How can a small protein cover a patch of exposed aromatic rings while also accommodating the charged groups among them? That is the problem posed by this site on a DUF1566 domain-containing protein from Trinickia soli, where strands and loops mix tyrosines and tryptophans with aspartates and arginines.

The target sequence is: MKQIPPLAEGEIYLGGFVNANGDVSHTILLPGDNDAATWQEQVDWAKSIGGDLPTRAELVIAYEQHRDQFQQTAYWSNTPDTDSGYSGWAWYQDFYYGRQGSHPQGYRFRARAVRRLSI

The starting design, a 72-residue minibinder, is: MIDYEKELKEMLKEMELNEMFEVVSKMSDEELEEQVKYAKEVIEHYKKNNGKPRKGVDPKDTLRDMIIPFLN

The binder meets the site mainly through helix 3, helix 4 and the loop between them. Every structure and outcome here reflects how a prediction model sees the interface, and none comes from an experiment.

## Q35N

What happens when binder Q35, in helix 3, is shortened to asparagine?

Q35N is predicted to strengthen binding and becomes the best design so far. Both amides lie against target Y107 and hydrogen-bond to it, so the local contacts do not explain the gain. Elsewhere, binder R64 no longer sits near target R99, which may ease repulsion between positive charges.

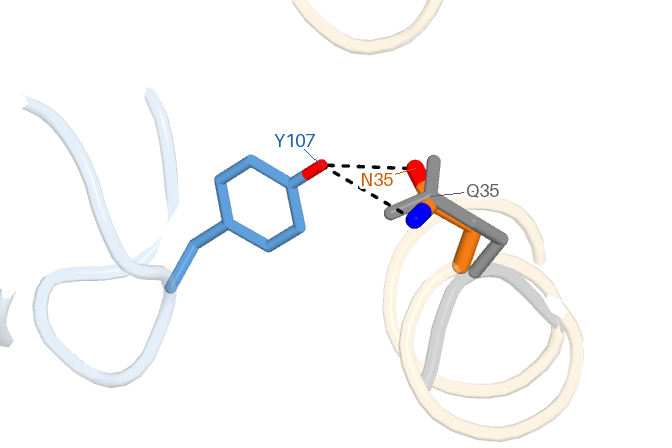
Q35N beside target Y107, with the old side chain gray, the new one orange and target residues blue. These views use one predicted model apiece and draw its polar contacts as dashes; the text counts only contacts that most of the models share.

## E34V and Y38V

How does helix 3 fare with valines replacing E34 and Y38?

This mutant scores far below the best design so far. Binder E34 gives up its salt bridge to target R108 and its contact with Y107. V38 still touches target P104 and Y107 but, unlike tyrosine, misses H103 and G106. Valine probably lacks the reach and polar groups these positions use, though the two effects cannot be separated.

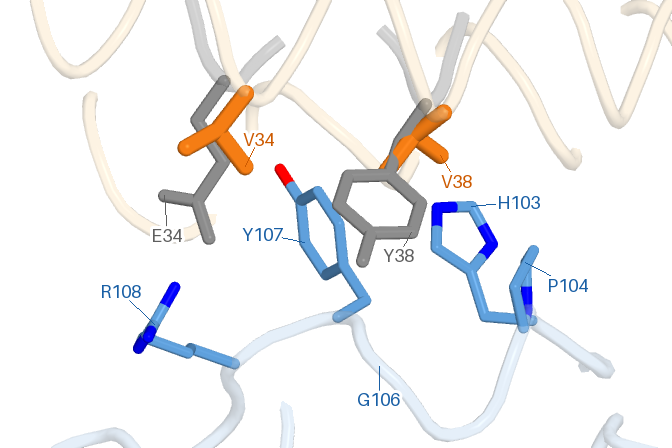
E34V and Y38V with target H103, P104, G106, Y107 and R108.

## V42Q

What does glutamine do in place of V42 in helix 3?

V42Q is a poorer predicted binder. Valine only grazes the target, whereas glutamine rests on W89 and H103 and hydrogen-bonds to H103 and the S102 backbone. The new bonds may not repay the cost of stripping water from an amide, and binder Y38 also loses touch with target H103.

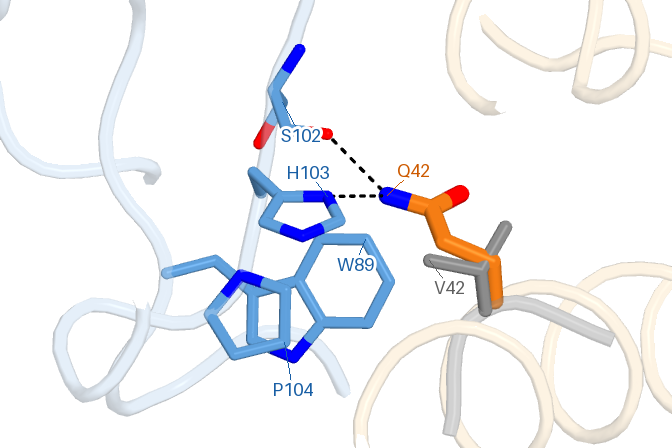
V42Q with target W89, S102, H103 and P104.

## E41D

Does it matter if E41, in helix 3, keeps its charge but shortens to aspartate?

E41D is computed to be strongly unfavorable. Both acids touch target P104, but only glutamate hydrogen-bonds to target W89. With one less methylene, aspartate probably leaves a charge near the ring without reaching it.

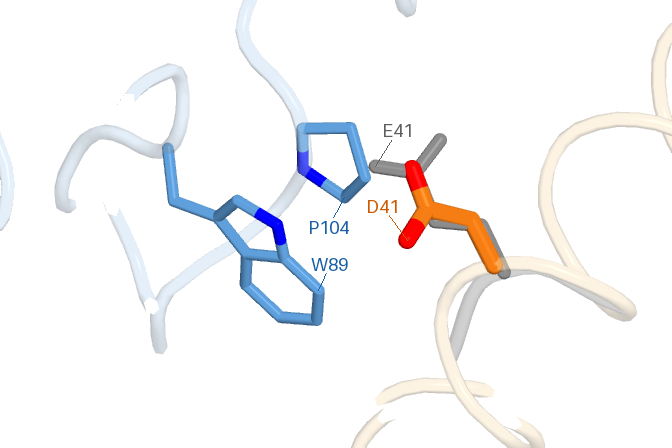
E41D beside target W89 and P104.

## E41Q

And if binder E41 keeps its length but loses its charge, as glutamine?

E41Q is expected to be a weaker binder, with a smaller drop than E41D. Contact with target P104 survives and the hydrogen bond to W89 again disappears. Length alone seems insufficient without some interaction with that tryptophan.

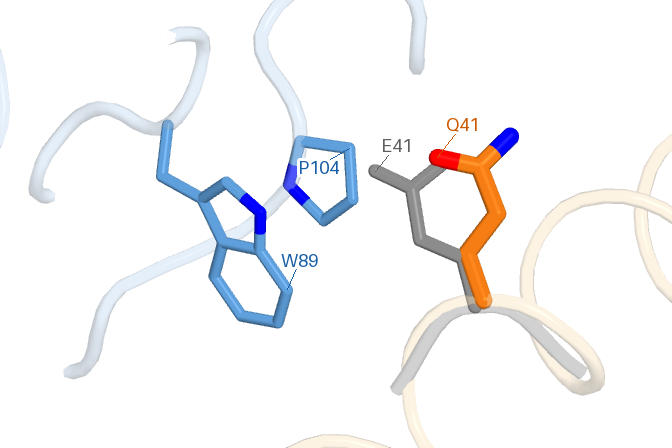
E41Q beside target W89 and P104.

## P69K

What comes of replacing P69, in the loop after helix 4, with lysine?

P69K scores above the best design so far and is carried forward with N35. Proline leans on target T73, while lysine instead hydrogen-bonds to the backbone of target R108. A long, flexible residue plausibly helps by supplying a hydrogen-bond donor, which proline lacks.

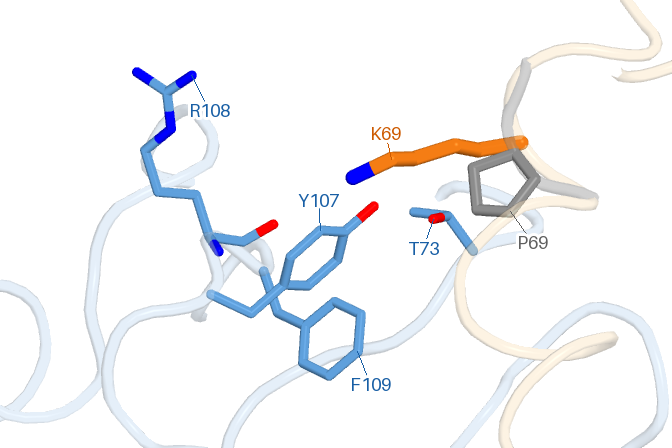
P69K with target T73, Y107, R108 and F109.

## M66L

How does leucine compare with M66 in helix 4?

M66L is predicted to weaken binding greatly. Leucine retains contact with target H103 and Y107, and its backbone still bonds to Y107, but it misses F109. Binder Y38 also parts from target H103. A branched side chain may fit this space less well than slender, flexible methionine.

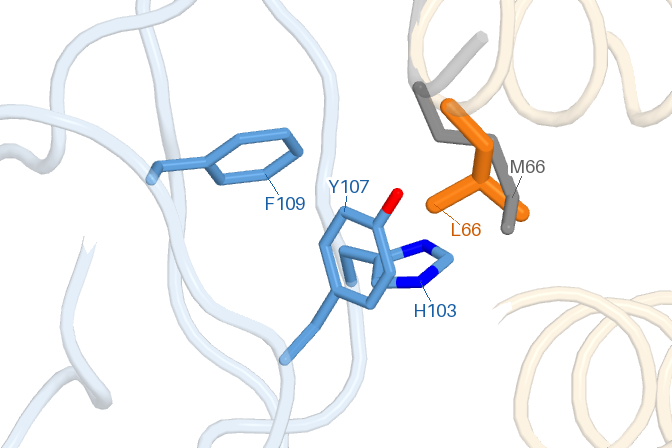
M66L with target H103, Y107 and F109.

## D65Q

What if D65, in helix 4, becomes a neutral glutamine?

D65Q is a much poorer predicted binder. It preserves the hydrogen bond to target Y92 and removes a negative charge from beside target D94, but forfeits the salt bridge and packing with R99. That pairing apparently outweighs any repulsion between the acids.

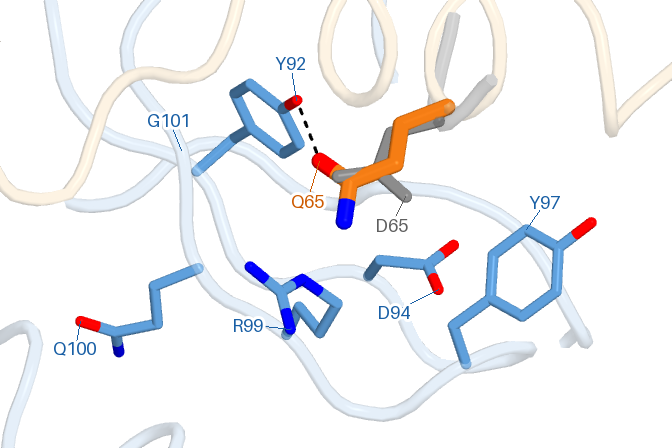
D65Q with nearby target residues, including Y92, D94 and R99.

## Y38F and T62R

What is the effect of pairing Y38F in helix 3 with T62R in helix 4?

The pair is computed to be highly unfavorable. Lacking the hydroxyl, binder F38 loses the hydrogen bond to the target G106 backbone, and its H103 contact goes too. Binder R62, like threonine, only brushes target Y92, S102 and H103, adding bulk and charge without a firm partner. Either substitution could be responsible.

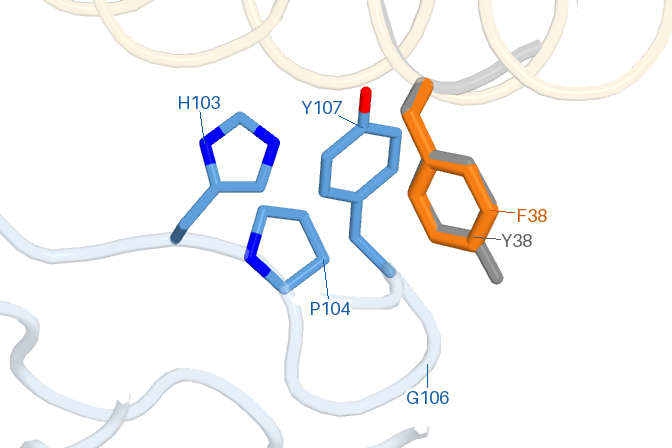
Y38F with target H103, P104, G106 and Y107.

## M66W

What happens with tryptophan in place of binder M66?

M66W scores far below the best design so far. Methionine nestles against target H103, Y107 and F109, but the mutant cannot be placed reliably on the target. The rigid double ring may be too large, although there are no dependable contacts to confirm this.

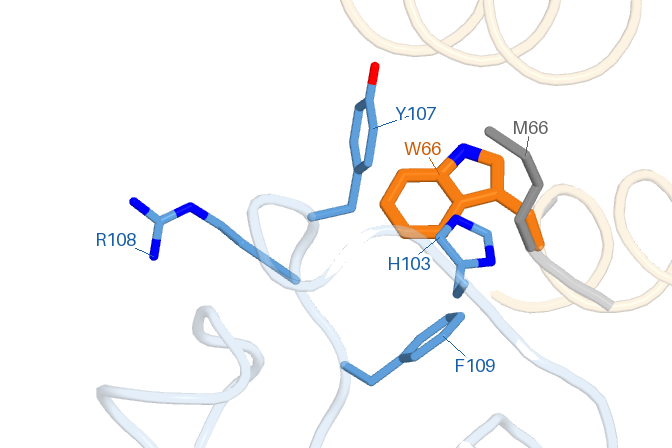
M66W with target H103, Y107, R108 and F109.

## M66L and I68V

How does M66L behave alongside I68V, also in helix 4?

This mutant is expected to be a much weaker binder. Binder V68 keeps isoleucine's contacts with target Y96 and Y97 and adds T73. However, binder L66 again misses target F109, and binder Y38 again loses target H103. Since M66L alone causes a large drop, little can be concluded about valine.

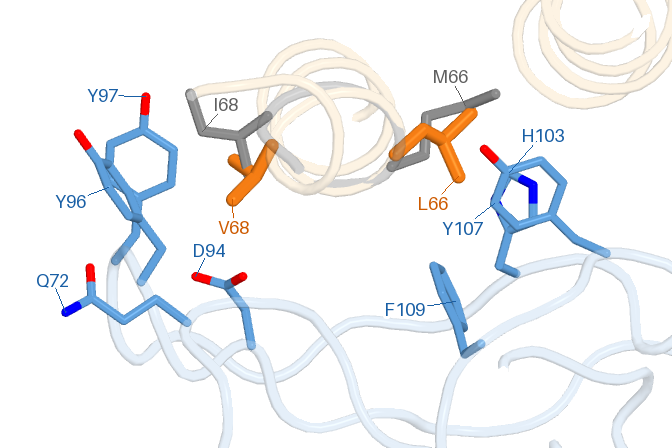
M66L and I68V with target residues including Y96, Y97, H103, Y107 and F109.

## T62D

What does aspartate bring in place of T62 in helix 4?

T62D is predicted to weaken binding sharply. Threonine sits lightly by target Y92, S102 and H103, and with aspartate no trustworthy arrangement of the complex emerges. One possible cause is a charge shielded from water with nothing to balance it.

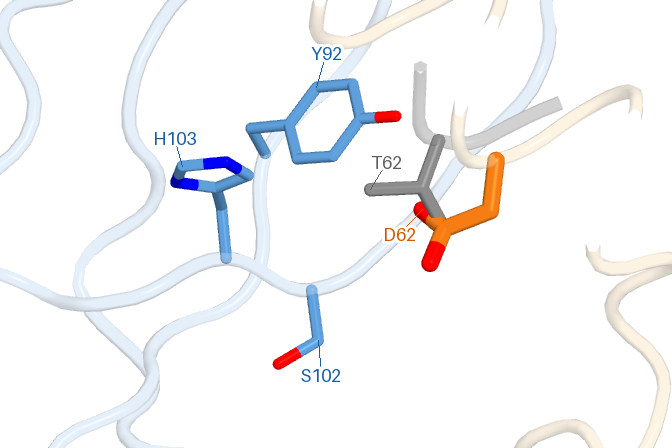
T62D with target Y92, S102 and H103.

## E41I and P59F

How do E41I in helix 3 and P59F in helix 4 fare together?

They give a better predicted binder, and both join N35 and K69 in the best design so far. Binder E41 by now touches only target P104, whereas I41 also lies against W89. Binder P59 has no lasting contact, but F59 meets target Y86 and W89. Nearby, binder K55 gains a salt bridge to target D83 and contact with W91. Nonpolar cover for the rings probably helps, though neither substitution can be credited alone.

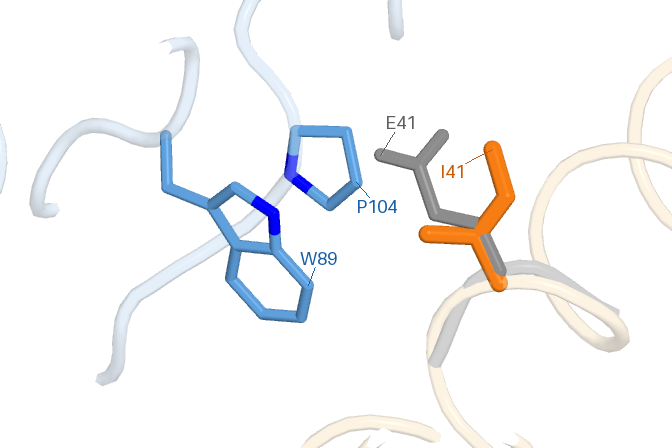
E41I beside target W89 and P104.

## F59L

What changes when the binder's new F59 becomes leucine?

F59L scores about level with the best design so far, so phenylalanine stays. Leucine holds on to target W89 but lets go of Y86, while binder T62 settles against target H103. An aromatic ring thus seems optional here if a nonpolar side chain covers W89.

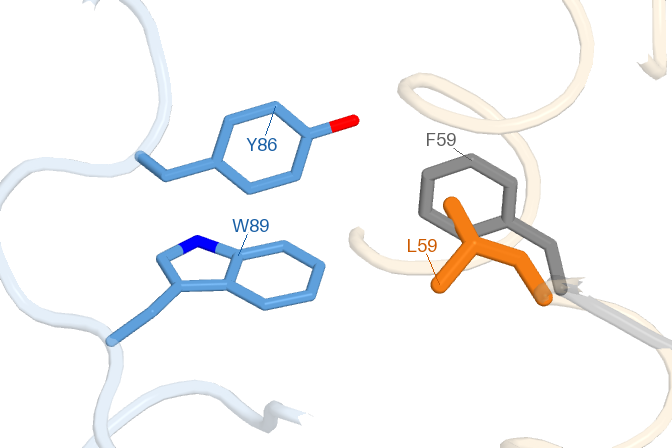
F59L beside target Y86 and W89.

## F59E

And when binder F59 becomes glutamate?

F59E is computed to be very unfavorable. A hydrogen bond to target Y86 replaces the packing against Y86 and W89, and binder K55 loses its hold on target D83 and W91. A carboxylate is probably a poor cover for rings that phenylalanine or leucine can shield from water.

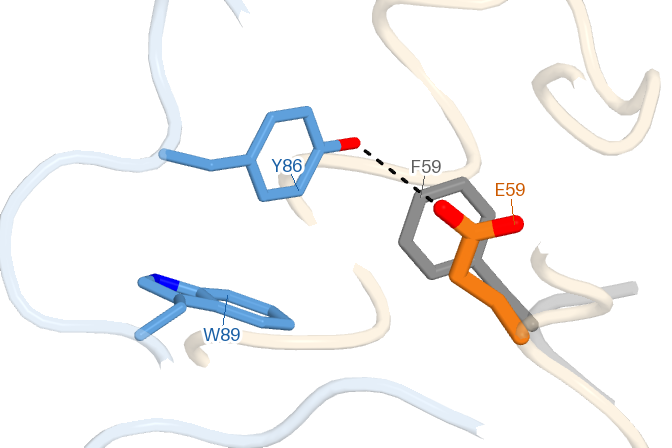
F59E beside target Y86 and W89.

## Y38I and M66S

What follows from combining Y38I in helix 3 with M66S in helix 4?

The mutant is a far poorer predicted binder. Binder I38 touches target P104 and Y107 but loses H103 and G106, including the backbone hydrogen bond. Binder S66 keeps methionine's partners at this stage, target H103 and Y107, though with much less nonpolar surface. Both changes may contribute.

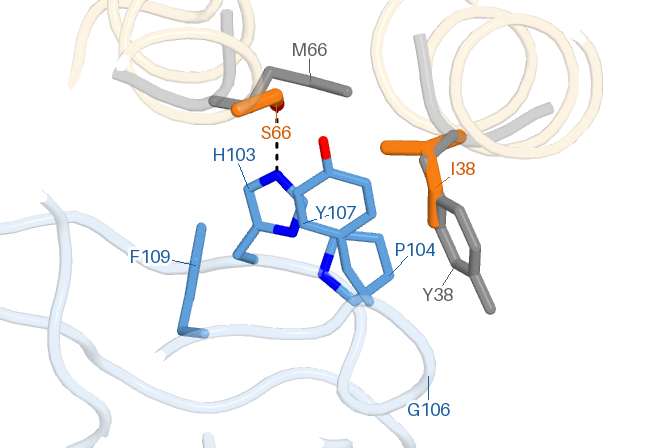
Y38I and M66S with target H103, P104, G106, Y107 and F109.

## What the target wants

The best design overall carries Q35N, E41I, P59F and P69K. It scores far above the start, and its interface is predicted with confidence.

Its sequence is: MIDYEKELKEMLKEMELNEMFEVVSKMSDEELEENVKYAKIVIEHYKKNNGKPRKGVDFKDTLRDMIIKFLN

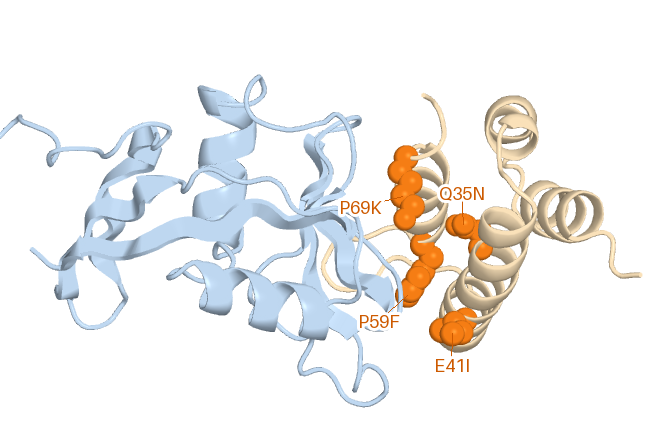
The final complex, with the target pale blue, the binder pale orange and side chains that differ from the start as orange spheres.

The predictions favor a binder that meets target H103 and Y107 with a flexible methionine at 66 and pairs an aspartate at 65 with target R99. They also appear to favor tyrosine at 38, bonded to the target G106 backbone, although it is only ever changed alongside another residue. Around this center, they prefer asparagine at 35 against target Y107, lysine at 69 by the target R108 backbone, and nonpolar cover for target W89 from isoleucine at 41 together with phenylalanine or leucine at 59.

In the binder, they disfavor leucine or tryptophan at 66, glutamine at 65, acids at 59 or 62, and polar residues at 41 that fail to engage target W89. Added hydrogen bonds are no guarantee either: at binder positions 42 and 59, the predictions favor nonpolar side chains over the polar ones that form such bonds.